# Fitting a minibinder to an ArsR-family regulator

A surface made mostly of leucines and aromatic rings, with polar groups around its rim, poses a chemical problem: a partner must cover the nonpolar patch closely while leaving hydrogen-bonding groups satisfied. Here that surface belonged to an ArsR-family transcriptional regulator from Anoxynatronum, and the partner was a 90-residue helical minibinder. Every structure and every gain or loss of binding described here was computed, not measured.

Target sequence: MDGLFKTLGDQNRLRMINLLRKSKLCVCEMEVILNTTQSNVSRHLARLRSENVITYEKKAQWIYYSIHEDFIKKHHLLFKYLEDFMDQEPLYQDDLKRLQEYESSGENCETLKRHEKKIFAS

Starting binder: NQKEKQKELYIKLFIAHLADYIKTNAKLSKKEKKDALNLLKKIARAYAKLGKKLEKYADELMKIAEEAKSDEEFYKKGIKYLKKILKENQ

Structure prediction before any mutation:
């Protein structure tokens, strides 16, 4: 099992942390916003869960992820620094712009299930 | 490059994790906390001046973080290694 620092040092996982600190999201939403595959998202979420960085809750048939409150409490300065780092880097700033566009679109986990996950066509 | 940014992030996360441990650890005396936090300030200043020269230490810092069996071991080994870094770069 990877340690906390190795887990937080991965760009893909930081991109997910960046979204999840702002919104509760299911896997398919992160697939669309990050333009990646379900397997890639699920793999990285599993690693984040193993280090207690994220938690989840079920609402009806969907699983929504968020940053674990206990992680923020235990690692207050570390999490603050991560947020400051991501706020200053263009990659993560662009991801938050896509999150805002997604949230304005009216889509959700159910509507994404009904059609292809190509809301952000390149 | 991306590996250099990643090593910079690791060093800063290591320092932040130590600071979190020091501030919340009831077993450390007030003097011990003050001394340890002053050491972290010295490391942060050294990093600001030396930049990439300190990145060579990132792999060992990560090894300490990943291999420590407890927060106490992480702290003891972390503090010892940070003192070594300062001595080598005074």

The binder's first helix lay across the target's Phe5, Leu77, Leu78 and Phe85, while its third helix met the target's N-terminal end. Each variant was built on the current lead and compared with it.

## The face of helix 1

For Q6R/H17Y, the predicted effect on binding was a gain. The binder's His17 had touched the target's Phe5 and Leu78 and hydrogen-bonded to His75. Tyr17 gave up that bond but stayed against those residues and extended to Met1 and Leu4, plausibly covering more nonpolar surface. Arg6 kept the glutamine's hydrogen bond to the backbone of target Gly9. The tyrosine is the likelier contributor, though it was not tested alone. Both mutations entered the lead.

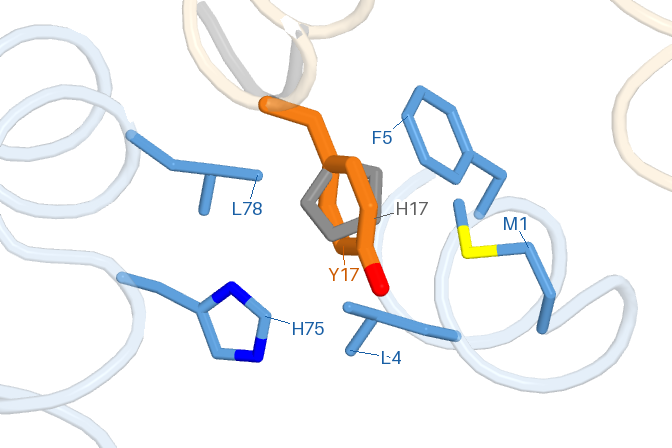
H17Y beside target Met1, Leu4, Phe5, His75 and Leu78, with the old side chain gray, the new one orange and target residues blue. Dashes in these pictures mark polar contacts in a single prediction; the text counts only contacts that most of the models share.

According to the prediction, Q2R/D20W/L37K bound far worse than the current lead, and no reliable complex emerged. The binder's Gln2 and Leu37 had made little or no target contact, but Asp20 had hydrogen-bonded to the backbone of target His76, Leu77 and Leu78. These residues begin a helix, where exposed amide groups welcome a carboxylate. Tryptophan cannot play that role, making it the main suspect.

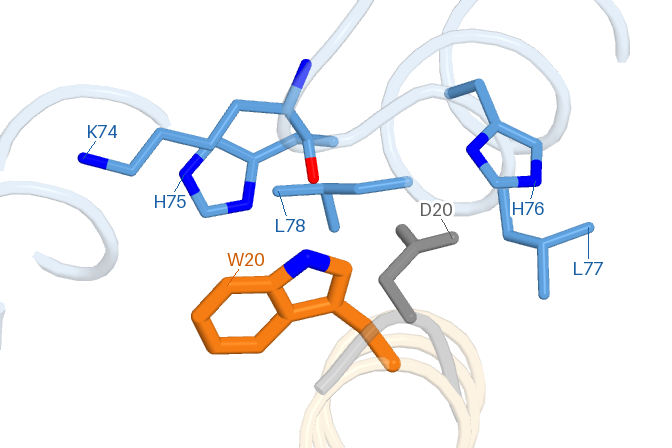
D20W with target residues Lys74 through Leu78.

Once L9V/Y10F/D20E was introduced, computed affinity fell sharply, again without a dependable binding geometry. The binder's Leu9 had rested against target Phe85, and Tyr10 against Phe5. Glutamate preserved the charge at position 20, but its extra methylene may have misplaced the carboxylate. The shorter Val9 or the missing hydroxyl at position 10 could also have contributed.

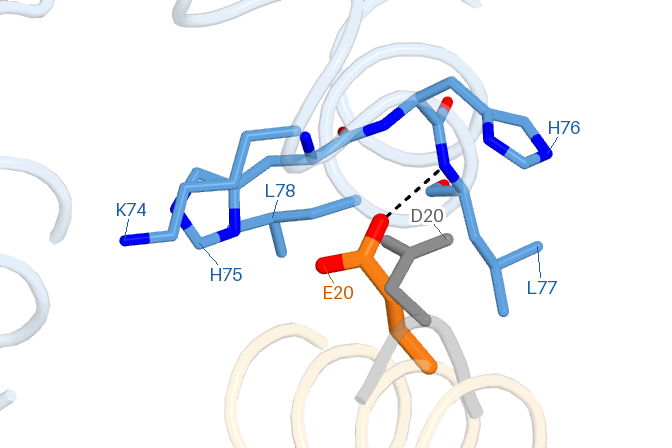
D20E with target residues Lys74 through Leu78.

## The rim and the leucine patch

With E67S included, the binder was expected to track the current lead closely. Glu67, in helix 3, had only grazed target Asp2, and serine made no persistent contact. Removing this peripheral charge apparently mattered little, and the lead was unchanged.

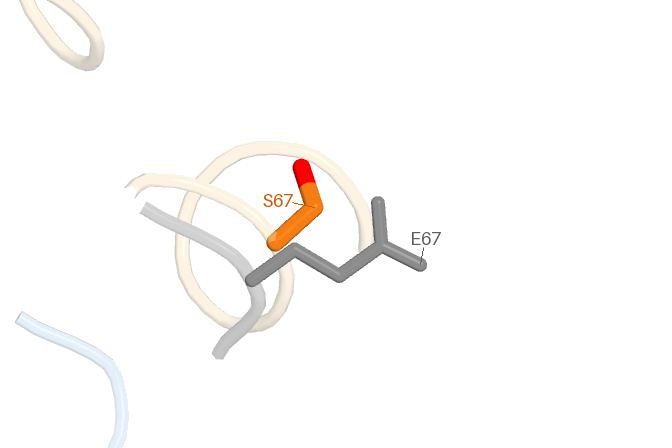
E67S, with no target residue near enough to be drawn.

The computed call for A16V was a loss. The binder's Ala16 had nestled against target Leu77, Leu78 and Tyr81. Valine lost Leu77, while the binder's Leu13 traded Leu78 for Phe5. Valine branches close to the backbone, so it may have nudged the helix out of its fit. Alanine stayed.

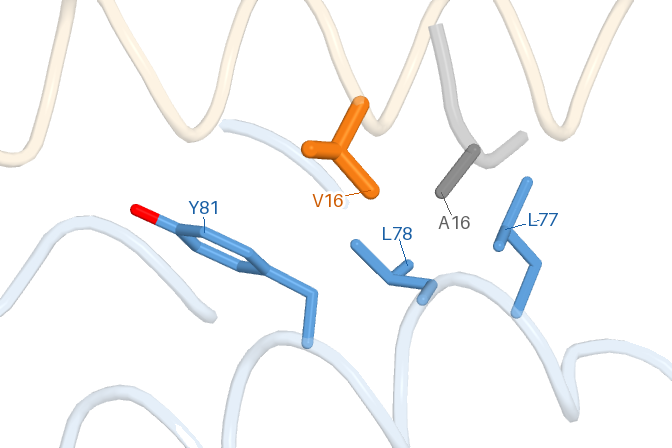
A16V with target Leu77, Leu78 and Tyr81.

The R6Y/D20L variant was predicted to bind far more weakly than the current lead and could not be placed reliably on the target. It replaced both binder side chains that had hydrogen-bonded to the target's backbone, at Gly9 and at His76 through Leu78. Leucine resembles aspartate in shape but cannot accept hydrogen bonds, a plausible though unisolated cause.

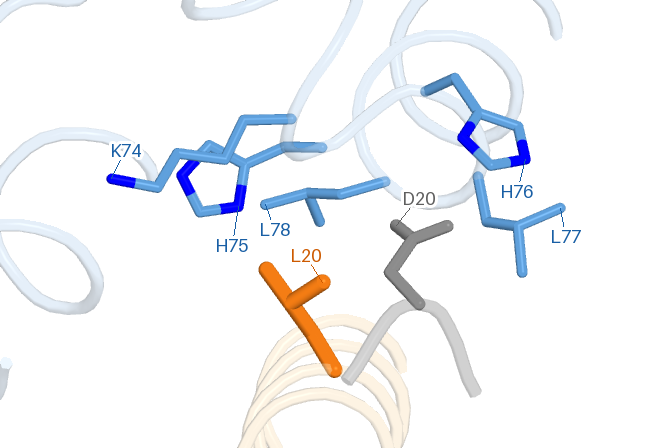
D20L with target residues Lys74 through Leu78.

With Y17W/D20F in the sequence, modelled affinity was also much lower, and the complex was uncertain. Tryptophan may have crowded the space Tyr17 had filled beside target Phe5, while phenylalanine offered the backbone amides no partner. Every replacement of Asp20 had now fared badly, although always alongside other mutations.

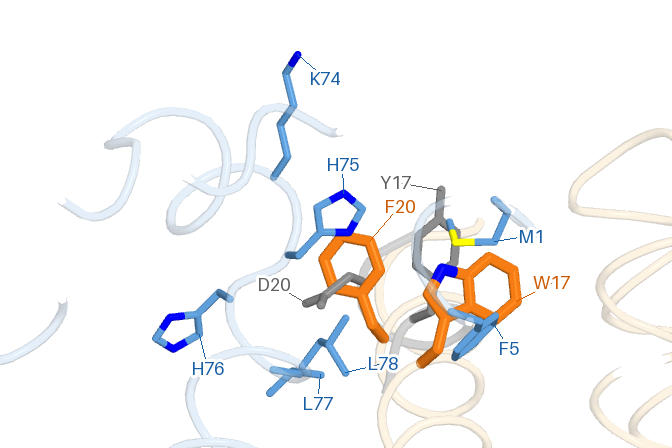
Y17W/D20F with target Met1, Phe5 and Lys74 through Leu78.

## Helix 3 and the target's N-terminus

A65Y was expected to perform about as well as the current lead. The binder's Ala65 had touched target Phe5, and tyrosine also reached Met1, with which the binder's Glu66 gained a backbone hydrogen bond. Elsewhere, binder Lys5 lost its packing against target Glu89. The added contact brought no net predicted benefit, and the mutation was not kept.

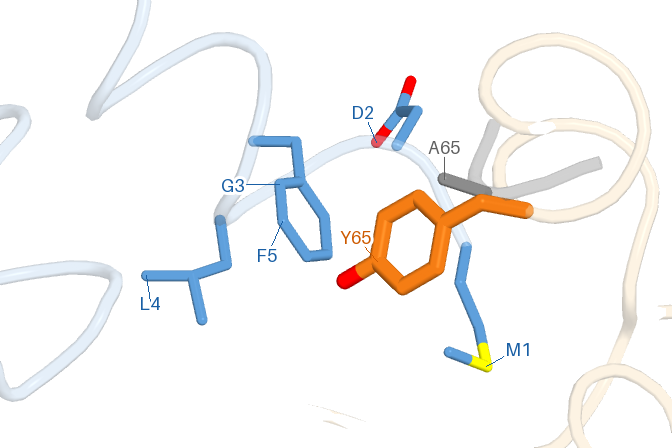
A65Y with target residues Met1 through Phe5.

For E66Y, the binding prediction was a gain. The binder's Glu66 had lain against target Lys6 without a salt bridge. Tyrosine kept that contact and added Phe5, which the binder's Leu13 and Met62 now also touched. A ring can lie along a lysine's hydrocarbon stem and meet another ring, so better burial of Phe5 is a reasonable explanation. This variant became the lead.

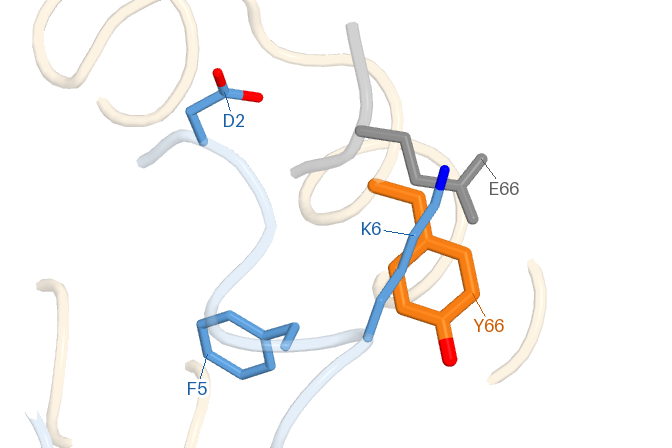
E66Y with target Asp2, Phe5 and Lys6.

## Along the edges of helices 1 and 3

By the prediction, A19T bound far worse than the current lead. Alanine and threonine at this helix 1 position both merely brushed target Leu77, so the local contacts did not explain the drop. Farther away, binder Arg6 lost its bond to target Gly9, and Phe14 replaced Phe74 against target Phe5. Threonine favors helices less than alanine does and may have disturbed the binder's shape.

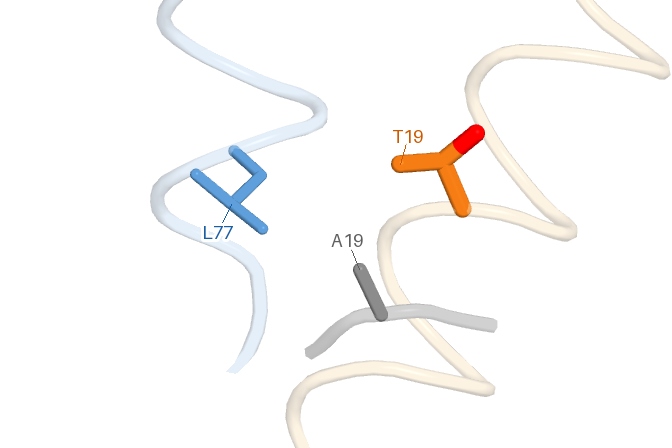
A19T with target Leu77.

After R6K, predicted affinity was essentially unchanged. Lysine made the same hydrogen bond to the backbone of target Gly9 as arginine had, suggesting that either long, flexible donor would serve. The lead retained Arg6.

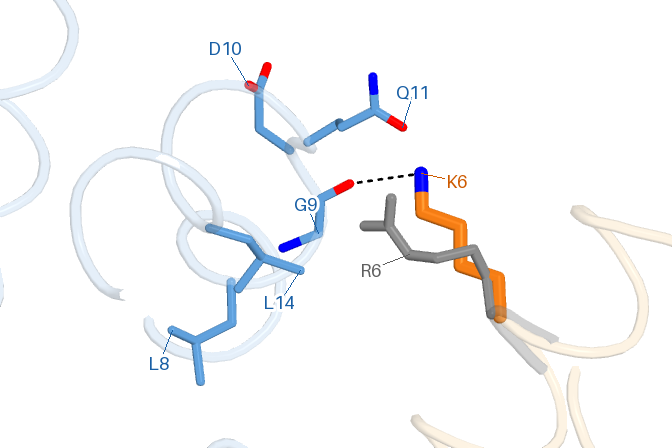
R6K with target Leu8, Gly9, Asp10, Gln11 and Leu14.

Carrying A65F, the binder was expected to underperform the current lead by a wide margin. Like tyrosine before it, phenylalanine added target Met1 to the contact with Phe5. This time, however, the binder's Tyr66 and Phe74 both lost Phe5. A ring at 65 may have competed with the newly installed Tyr66, but the two aromatic variants came from different leads, so a role for the hydroxyl could not be excluded.

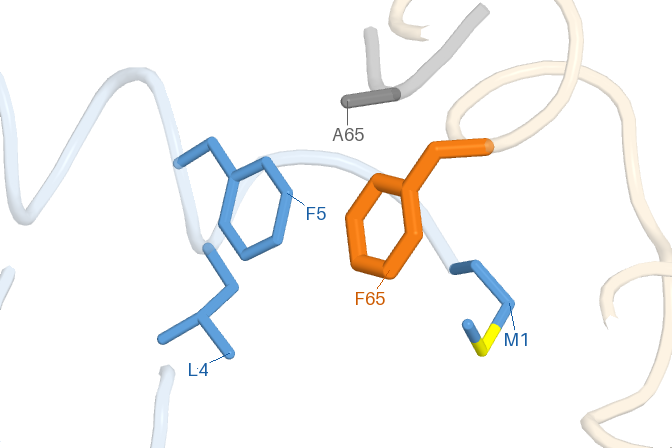
A65F with target Met1, Leu4 and Phe5.

## The surfaces around target Tyr81 and Phe5

A16H was computed to improve binding. Histidine kept alanine's contacts with target Leu77, Leu78 and Tyr81. The binder's Leu9 shifted from target Phe85 to Gly9 and Tyr81, and Tyr10 gained a hydrogen bond to target Asp2, while Arg6 lost its bond to Gly9. Unlike valine, histidine branches farther from the backbone, and its flat ring may have fitted alongside Tyr81 without displacing Leu77. His16 joined the lead.

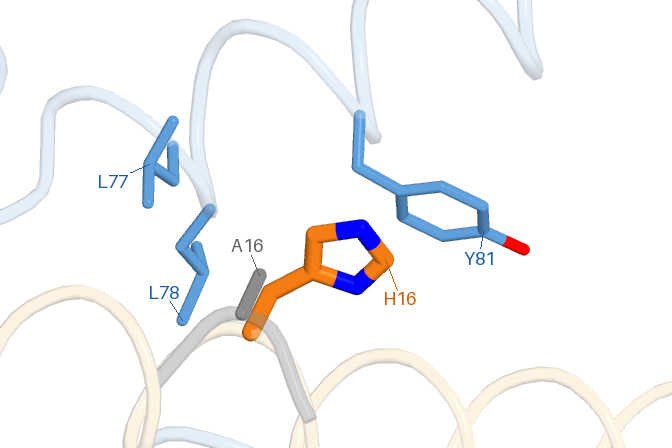
A16H with target Leu77, Leu78 and Tyr81.

According to the calculation, A65G bound less well than the current lead. The binder's Ala65 had by then been lying against target Met1, Asp2 and Phe5, whereas glycine offered only a backbone hydrogen bond to Asp2. Losing the methyl group probably left a gap and may have loosened helix 3. Alanine remained.

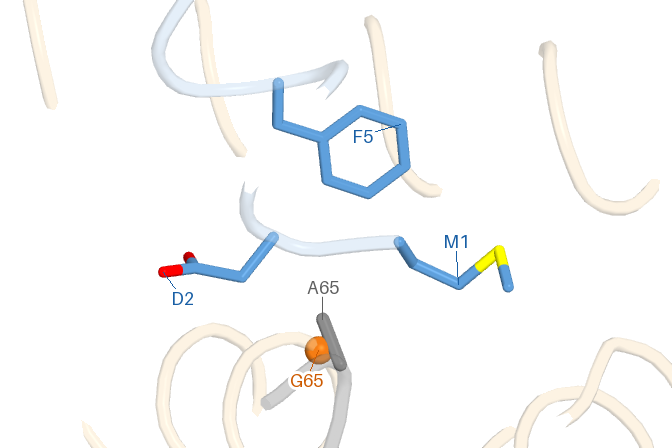
A65G with target Met1, Asp2 and Phe5.

Once K7G/L13I/T24A was in place, predicted affinity was higher. Binder positions 7 and 24 had no lasting target contact before or after, and Ile13 touched the same target residues as leucine: Phe5, Leu8, Leu78 and Leu82. The binder's Leu9 regained target Phe85, Met62 reached Asp2, and Tyr10 moved from Asp2 and Phe5 to Gly9. The helix may have settled more snugly, but no single mutation could be credited. All three were carried forward.

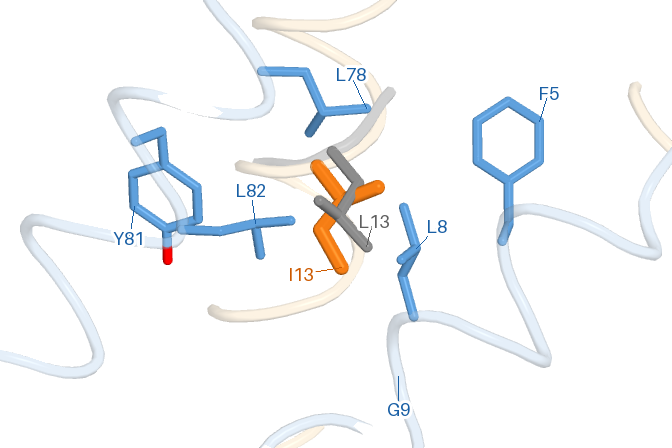
L13I with target Phe5, Leu8, Gly9, Leu78, Tyr81 and Leu82.

With Y10I/D71E/E73D present, the binder was predicted to fall far behind the current lead. Ile10 added target Phe5 to tyrosine's contact with Gly9. In helix 4, Glu71 touched target Met1 more firmly than aspartate had, and position 73 stayed clear of the target. However, the binder's Leu9 lost target Gly9, Tyr17 lost Leu78, and Asp20 packed less closely against His76. The new contacts seemed to come at the expense of central ones.

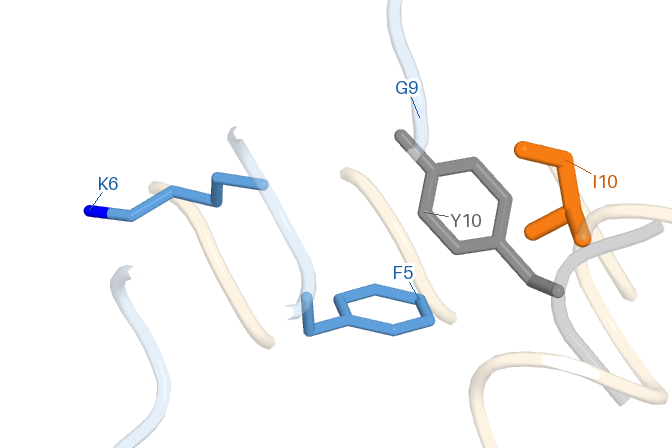
Y10I with target Phe5, Lys6 and Gly9.

The computed result for K5R/Y10I/A65G was a large loss. The binder's Arg5 preserved lysine's salt bridge to target Glu89, but Ile10 scarcely reached Gly9. Gly65 gave up alanine's backbone bond to target Met1 and its packing against Asp2 and Phe5, and binder Met62 also lost those last two residues. A65G had already been unfavorable alone, while Y10I remained a suspect that was never isolated.

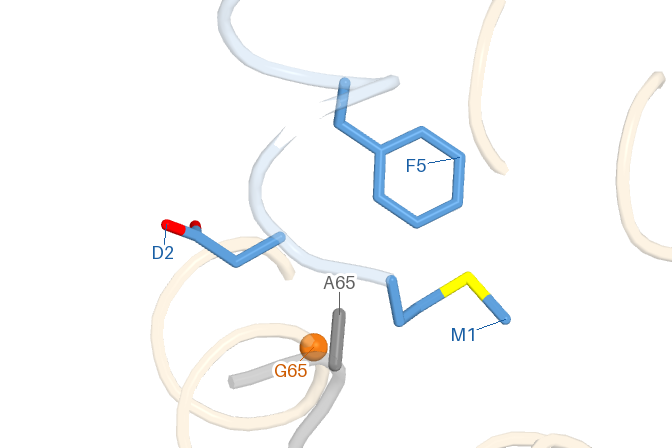
A65G with target Met1, Asp2 and Phe5.

## What this target wants from a binder

The best design combined Q6R/K7G/L13I/A16H/H17Y/T24A/E66Y. It was predicted to bind far better than the starting design, with a confidently modelled interface.

Final binder: NQKEKRGELYIKIFIHYLADYIKANAKLSKKEKKDALNLLKKIARAYAKLGKKLEKYADELMKIAYEAKSDEEFYKKGIKYLKKILKENQ

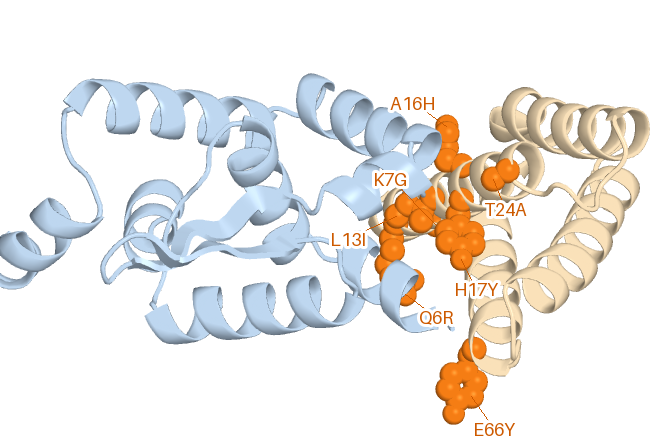
The final complex, with the target pale blue, the binder pale orange and side chains that differ from the start shown as orange spheres.

The predictions favored close nonpolar coverage of target Phe5 and Leu78, centered on the binder's aliphatic Ile13 and aromatic Tyr17. Binder Phe14, Met62, Ala65 and Phe74 further enclosed Phe5. At position 16, histidine's flat ring suited the target's Leu77, Leu78 and Tyr81, with binder Leu9 continuing the cover to Phe85. Tyrosine was preferred to glutamate at 66, although it touched only target Asp2 in the final model.

Among polar groups, the models favored keeping the short Asp20 carboxylate against the backbone of target His76 through Leu78. A positive side chain at binder position 5 paired with target Glu89, while positions 6 and 67 tolerated modest changes.

The predictions argued against β-branched residues at 16 and 19, and against glycine or, beside Tyr66, phenylalanine at 65. On evidence from combined mutations only, they also discouraged isoleucine at 10 and replacing Asp20, even with glutamate.